Researcher: The target is the bacterial hydrogenase maturation factor HypA: MHELGIVVHITKTLKGIAEENQLKEIASVSLELGEVSGIIPEILTDCWNYYRKKFPLIEEAELKFETLPAVTYCEDCDKTYPTVQYGKQCPNCGSGHTYLIAGNECNIKEIEAC

The starting nanobody is: QVQLVETGGGLVQAGGSLRLSCAASGNATIFDDMGWYRQAPGKQRELVAAISSDGETDYADSVQGRFTISRDNAKNAVYLQMNSLTPEDTAVYFCNASIYDWHYDPASIRYWGQGTQVTVSS

Backbone model:
């Protein structure tokens, strides 16, 4: 399952942070998720709630989310536009020569130590 | 593990002043950001004031001009001078500090104190 693999990766990163900063317990983990990342917060939370119980460091940790907007760049008119509203076709000039520049993120933004 | 300990809360008459102090234990590293949040009964925790390691400050509109935040990096401490207090300033005040972990691009680690009660009577 894609979301479980993400949770495993996040947990490895948190263990590294905890070792470097002498943390014993994490109260929360805040993620930045791009709106076109394909990550479903509800499913990720279910995987997190299952997986976190295996590790004292994150056993009580709440998973939090911030959605980042998706932005597409048009190569023909040198402008950006909101991806979800217009997709691959630039609303300014009609070009299909466009690509995503933001909205595919899955990052740890912040953790709360307790 | 780092602990933040607040002192200086209490009961004060409207128009009075209080000085809150918060010191970090167990960590020699200077925090990137330090600050104060408050939570009144039935409300969400809100930012009161923040200060960077370079001394740049940010204040909530409701306290601008009445409260002054400062820090002492040598003591790993942050202070909040609260003047012209009103009953609407009554809340639990929480010390807050954060540090970047540069190995992890950069994830922020945020620490909270236990809180100290400030009560302003009319």
């Amino acid at each position: 399952m894609h979301e479980l693999g993400i949770v495993v990766h996040i947990t490895k990163t948190l263990k590294g942070i905890a070792e470097e900063n002498q943390l014993k317990e994490i109260a929360s983990v805040s993620l930045e998720l791009g709106e076109v990342s394909g990550i479903i917060p509800e499913i990720l939370t279910d995987c997190w709630n299952y997986y976190r119980k295996k590790f004292p460091l994150i056993e009580e940790a709440e998973l939090k989310f911030e959605t980042l907007p998706a932005v597409t760049y048009c190569e023909d008119c040198d402008k950006t536009y909101p991806t979800v509203q217009y997709g691959k076709q630039c609303p300014n000039c009609g070009s299909g020569h466009t690509y995503l520049i933001a909205g595919n993120e899955c990052n740890i933004k912040e953790i709360e130590a307790c | 593990q780092v602990q933040l300990v607040e002192t200086g809360g209490g009961l004060v008459q409207a128009g009075g002043s209080l000085r809150l102090s918060c010191a970090a234990s167990g960590n020699a590293t200077i925090f990137d950001d330090m600050g104060w949040y408050r939570q009144a009964p039935g409300k969400q925790r809100e930012l009161v004031a923040a200060i960077s390691s370079d001394g740049e400050t940010d204040y909530a509109d409701s306290v601008q001009g009445r409260f002054t935040i400062s820090r002492d990096n040598a003591k790993n401490a942050v202070y909040l001078q609260m003047n012209s207090l009103t009953p609407e300033d009554t809340a639990v005040y929480f010390c807050n500090a954060s540090i970047y972990d540069w190995h992890y691009d950069p994830a922020s680690i945020r620490y909270w104190g236990q809180g100290t009660q400030v009560t302003v009577s009319s």

Modeller: All structures and effects on binding here are computed, reflecting how a structure prediction model judges the interface, and none is measured.

Researcher: Numbering sequentially along each chain, what does S to T at position 108, in the binder's CDR3, do?

Modeller: It gives a predicted gain, so T108 enters the baseline. Both residues make backbone hydrogen bonds with target strand residues K109 and I111 and rest against E110. With the contacts unchanged, one possible reason is that branched threonine favors the extended shape needed for strand pairing.

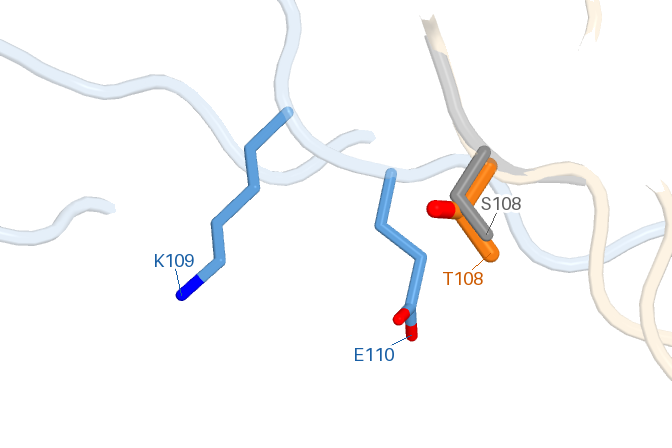
S to T at position 108 beside target K109 and E110, with the old side chain gray, the new one orange and target residues blue. Throughout, dashed lines are the polar contacts of just the one model drawn; a bond that most other predictions lack is treated as absent in the text.

Researcher: And Y to S at position 104, in the same loop?

Modeller: Predicted affinity is much lower. Y104 lies against T13, G16, I17 and E20 on a target helix, whereas the serine mutant has no reliable placement. Serine is probably too small to cover that patch, so tyrosine stays.

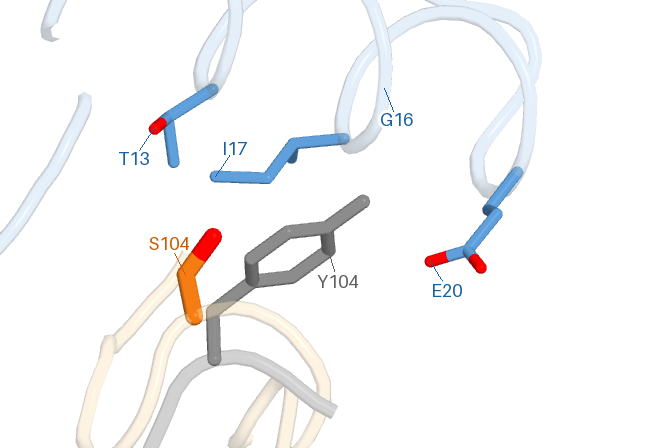
Y to S at position 104, with target T13, G16, I17 and E20.

Researcher: What about three CDR3 mutations: D to N at position 101, Y to M at 104 and R to N at 110?

Modeller: That mutant is far less likely to bind, by the model, which cannot dock it confidently. In the baseline, D101 hydrogen-bonds to target N21, Y104 covers the helix, and R110 forms a salt bridge with target E110. Losing the ring or the charge could hurt, but the effects cannot be separated.

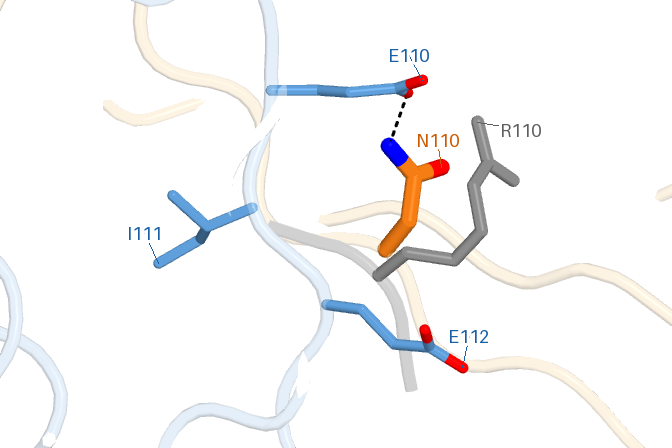
R to N at position 110, with target E110, I111 and E112.

Researcher: Suppose D to N at position 101 comes with Y to E at 104 and T to S at 108.

Modeller: The result is a large predicted loss, with no dependable bound structure. Glutamate would replace the ring with a negative charge near target E20, while serine undoes the earlier gain. Either may contribute, as may N101.

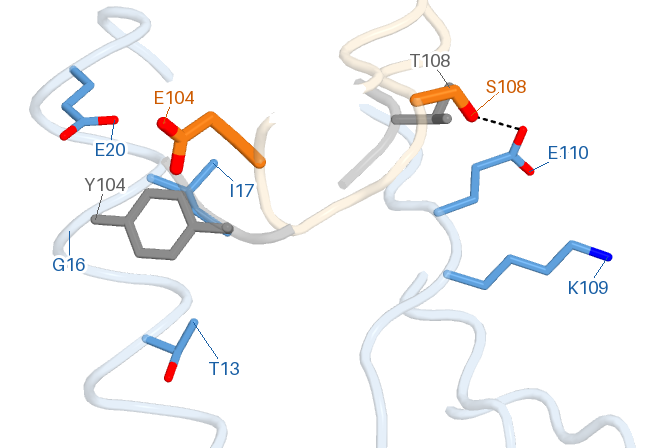
T to S at position 108 and Y to E at 104, with target T13, G16, I17, E20, K109 and E110.

Researcher: How does A to V at position 107, also in CDR3, fare?

Modeller: Predicted affinity is higher, and V107 joins T108 in the baseline. Alanine only grazes target I17, I108 and K109, while valine settles against both isoleucines. Its extra methyl groups appear to fill a hydrophobic space between the helix and the strand.

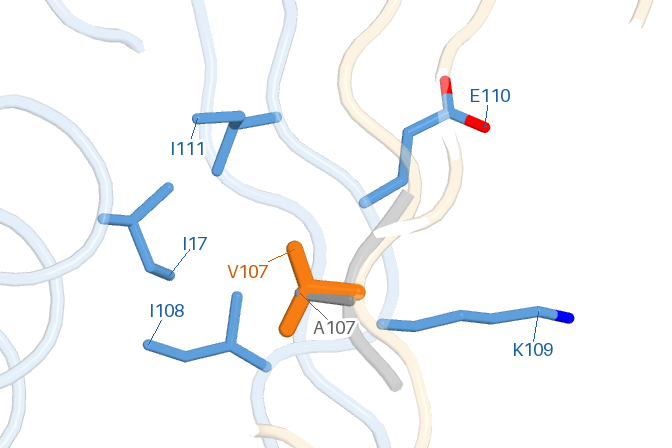
A to V at position 107, with target I17, I108, K109, E110 and I111.

Researcher: What happens with D to W at position 101, I to V at 109 and R to H at 110?

Modeller: Binding becomes much less likely, by the model, and the docking is uncertain. Binder I109 normally nestles among target I17, N21, L23 and I111, and valine shortens it. Histidine, mostly uncharged, is a poor salt bridge partner for target E110, and tryptophan may crowd the helix. No single cause is isolated.

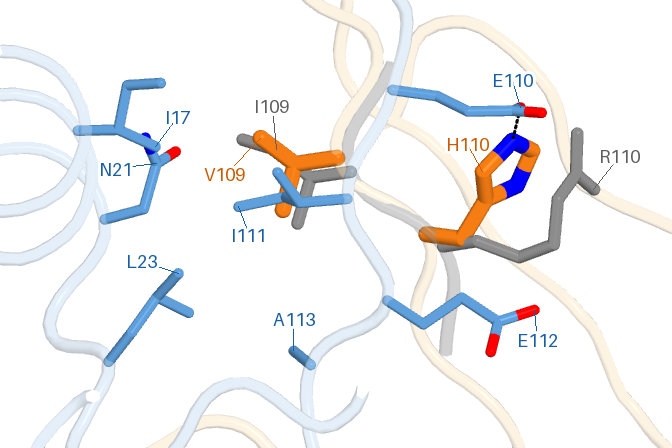
R to H at position 110 and I to V at 109, with target I17, N21, L23, E110, I111, E112 and A113.

Researcher: Take E to R at position 56 in CDR2, with H to R at 103 and R to K at 110 in CDR3.

Modeller: Predicted affinity is about the same, so the baseline stands. Position 56 has no lasting target contact either way. R103 stays against target E20 but trades histidine's hydrogen bond with it for one to the G16 backbone, and binder D101 no longer sits near E20's like charge. K110 keeps the salt bridge to target E110 and the backbone bonds to I111 and A113, and also touches E112. Either positive side chain seems workable there.

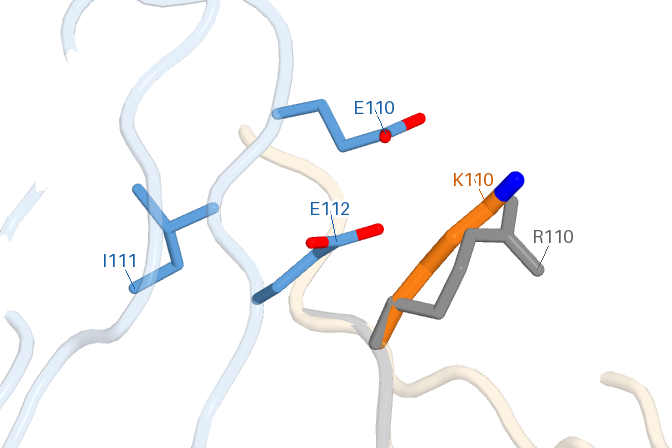
R to K at position 110, with target E110, I111 and E112.

Researcher: And D to N at position 101, V to A at 107 and I to H at 109?

Modeller: The model predicts a heavy loss and finds no convincing placement. Alanine gives up valine's reach toward target I17 and I108, and histidine puts a polar ring into a largely hydrophobic site. Both are plausible causes, though N101 is present too.

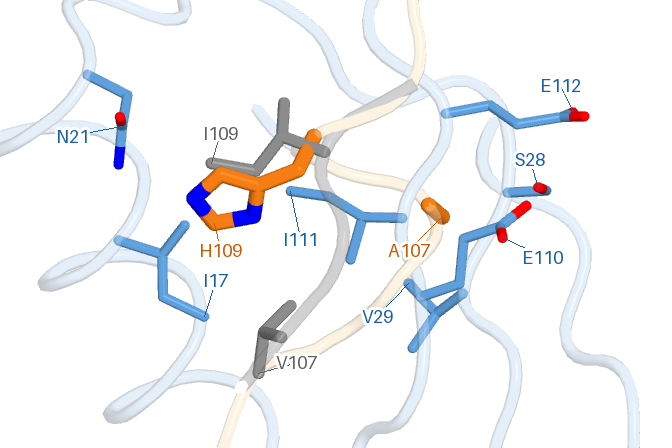
I to H at position 109 and V to A at 107, laid onto the earlier design's pose, with target I17, N21 and I111 among the residues drawn.

Researcher: What does T to V at position 108 do alone?

Modeller: It makes no real predicted difference, and T108 stays. Valine keeps the backbone bonds to target K109 and I111 and the contact with E110, which binder V107 now touches too. Valine is branched like threonine but lacks the hydroxyl, suggesting that shape matters more here.

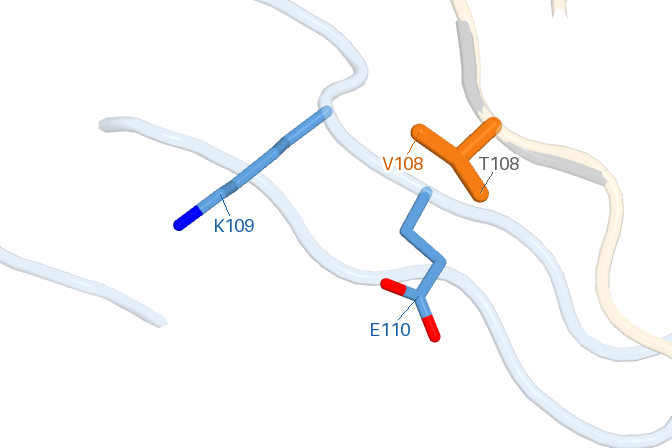
T to V at position 108, with target K109 and E110.

Researcher: How about T to F at position 29, in CDR1?

Modeller: The mutant is about as likely to bind, by the model, and is not kept. Neither residue holds a contact with the target, so the added ring apparently has nothing to grip.

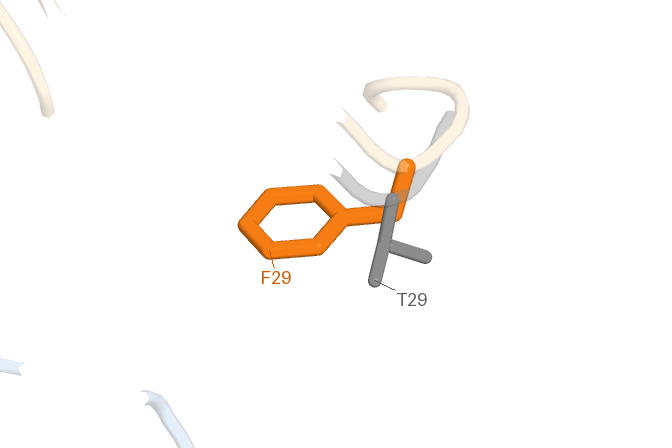
T to F at position 29, with no target residue near enough to draw.

Researcher: Consider D to H at position 101, V to R at 107 and Y to R at 111, all in CDR3.

Modeller: Predicted affinity falls sharply, and no trustworthy complex emerges. Binder V107 lies against target I17 and I108, and Y111 against L23 and A113. Charged arginines probably suit these nonpolar surfaces badly, though H101 may share responsibility.

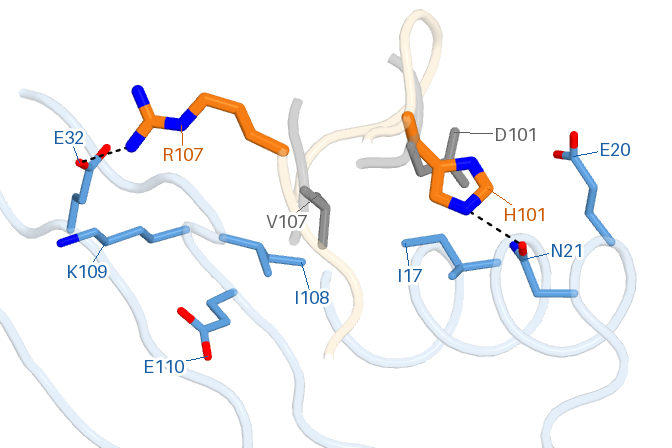
V to R at position 107 and D to H at 101, with target I17, E20, N21, I108, K109 and E110 among the residues drawn.

Researcher: What comes of I to N at position 99, D to P at 101 and Y to G at 104, in the same loop?

Modeller: A predicted loss, so none is kept. N99 loses a faint contact with target N21, and P101 only brushes N21 where aspartate made a hydrogen bond. G104 gives up tyrosine's contacts with target T13 and I17, and binder Q1 loses a bond to the target's C114 backbone. Binder H103 now leans on I17, perhaps compensating in part, but the contacts do not settle why this is milder than serine alone at 104.

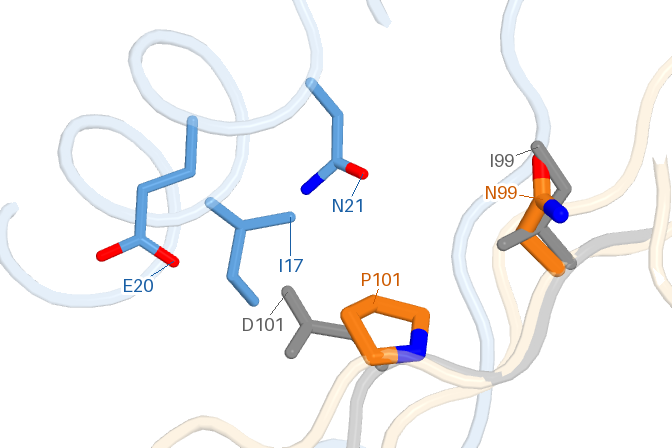
D to P at position 101 and I to N at 99, with target I17, E20 and N21.

Researcher: And I to V at position 109 by itself?

Modeller: Predicted affinity holds steady, and I109 stays. Valine keeps only target I111, dropping I17, N21 and L23, while binder V107 picks up target E110. A smaller hydrophobic residue is apparently tolerated, so the earlier loss alongside W101 and H110 probably involved those mutations.

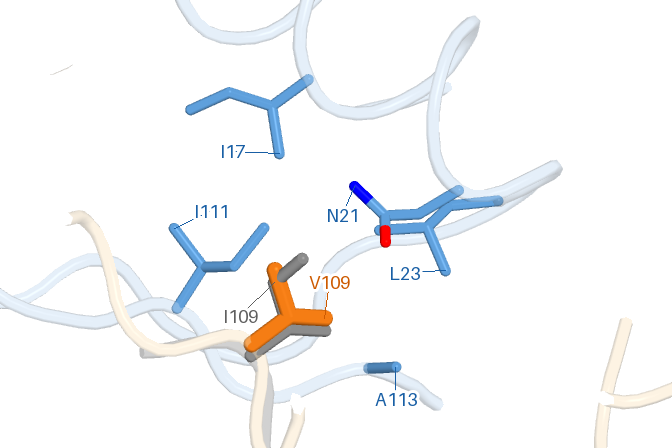
I to V at position 109, with target I17, N21, L23, I111 and A113.

Researcher: What about D to L at position 101, H to R at 103 and Y to F at 104?

Modeller: This mutant is more likely to bind, by the model, and all three enter the baseline. L101 gives up the hydrogen bond to target N21 but packs against I17 and removes a negative charge near E20. R103 forms a salt bridge with E20. F104 keeps the contacts with T13 and I17 without a hydroxyl, while binder V107 slips off I17. The set seems to match a helix with both hydrophobic and acidic faces, but no one mutation can take the credit.

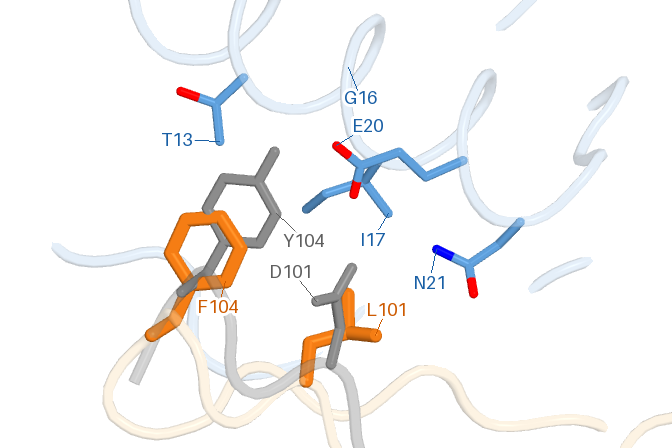
Y to F at position 104 and D to L at 101, with target T13, G16, I17, E20 and N21.

Researcher: From there, what does V to L at position 107 do?

Modeller: There is no clear predicted change, so V107 remains. Leucine reaches target I17 as well as I108, but binder I109 loses target L23. The extra length may simply trade one contact for another.

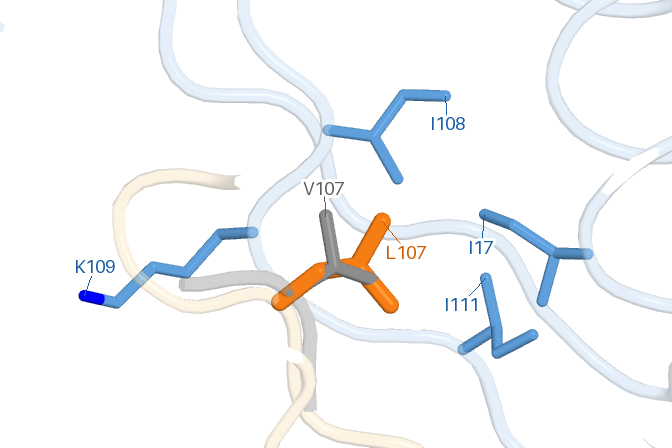
V to L at position 107, with target I17, I108, K109 and I111.

Researcher: And L to N at position 101?

Modeller: That brings a large predicted loss, and L101 stays. Leucine sits against target I17, whereas asparagine only skims I17 and E20. Binder V107 regains I17, but I109 loses target L23 and Q1 loses a bond to the target's E25 backbone. Since asparagine is also uncharged, leucine's hydrophobic packing appears to matter beyond removing aspartate's charge. N101 may have contributed to the earlier losses that included it.

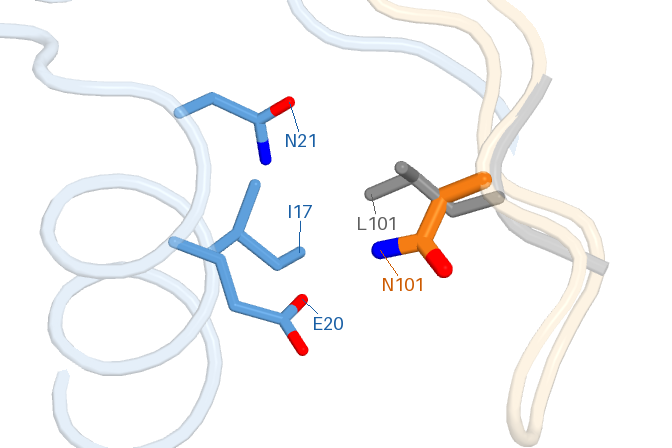
L to N at position 101, with target I17, E20 and N21.

Researcher: Which design is best overall?

Modeller: The one carrying L101, R103, F104, V107 and T108. It has a confidently modelled interface and much higher predicted affinity than the start: QVQLVETGGGLVQAGGSLRLSCAASGNATIFDDMGWYRQAPGKQRELVAAISSDGETDYADSVQGRFTISRDNAKNAVYLQMNSLTPEDTAVYFCNASIYLWRFDPVTIRYWGQGTQVTVSS

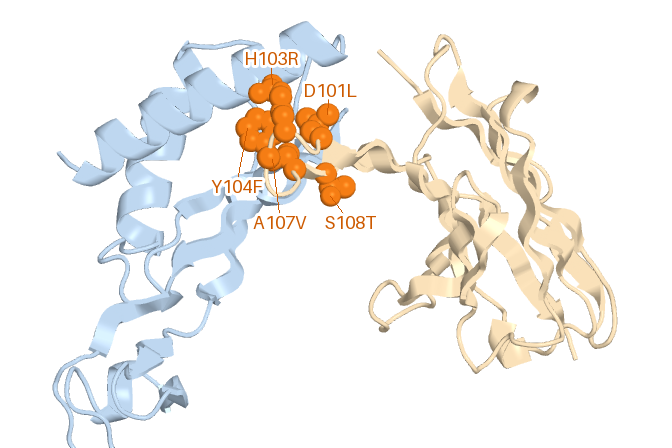
The whole final complex, with the target pale blue, the binder pale orange and side chains that differ from the start as orange spheres.

Researcher: What does this target want from a binder?

Modeller: The predictions favor a CDR3 that pairs with the target's strand and covers the neighboring helix. Binder positions 108 and 110 supply backbone bonds to target K109, I111 and A113, with a branched threonine or valine at 108 and arginine, or probably lysine, at 110 facing target E110. On the helix, they favor leucine at 101 against I17, an aromatic ring at 104 over T13 and I17, and, in that combination, arginine at 103 beside E20.

Valine or leucine at 107 and isoleucine or valine at 109 suit the hydrophobic surface between helix and strand. Binder Y111 covers target L23 and A113, and framework Q1 and W112 add hydrogen bonds. The predictions disfavor asparagine at 101, serine at 104 and a return to serine at 108 or alanine at 107. Less certainly, since these come only in combinations, they argue against losing the positive charge at 110 or putting polar or charged side chains at 107, 109 and 111.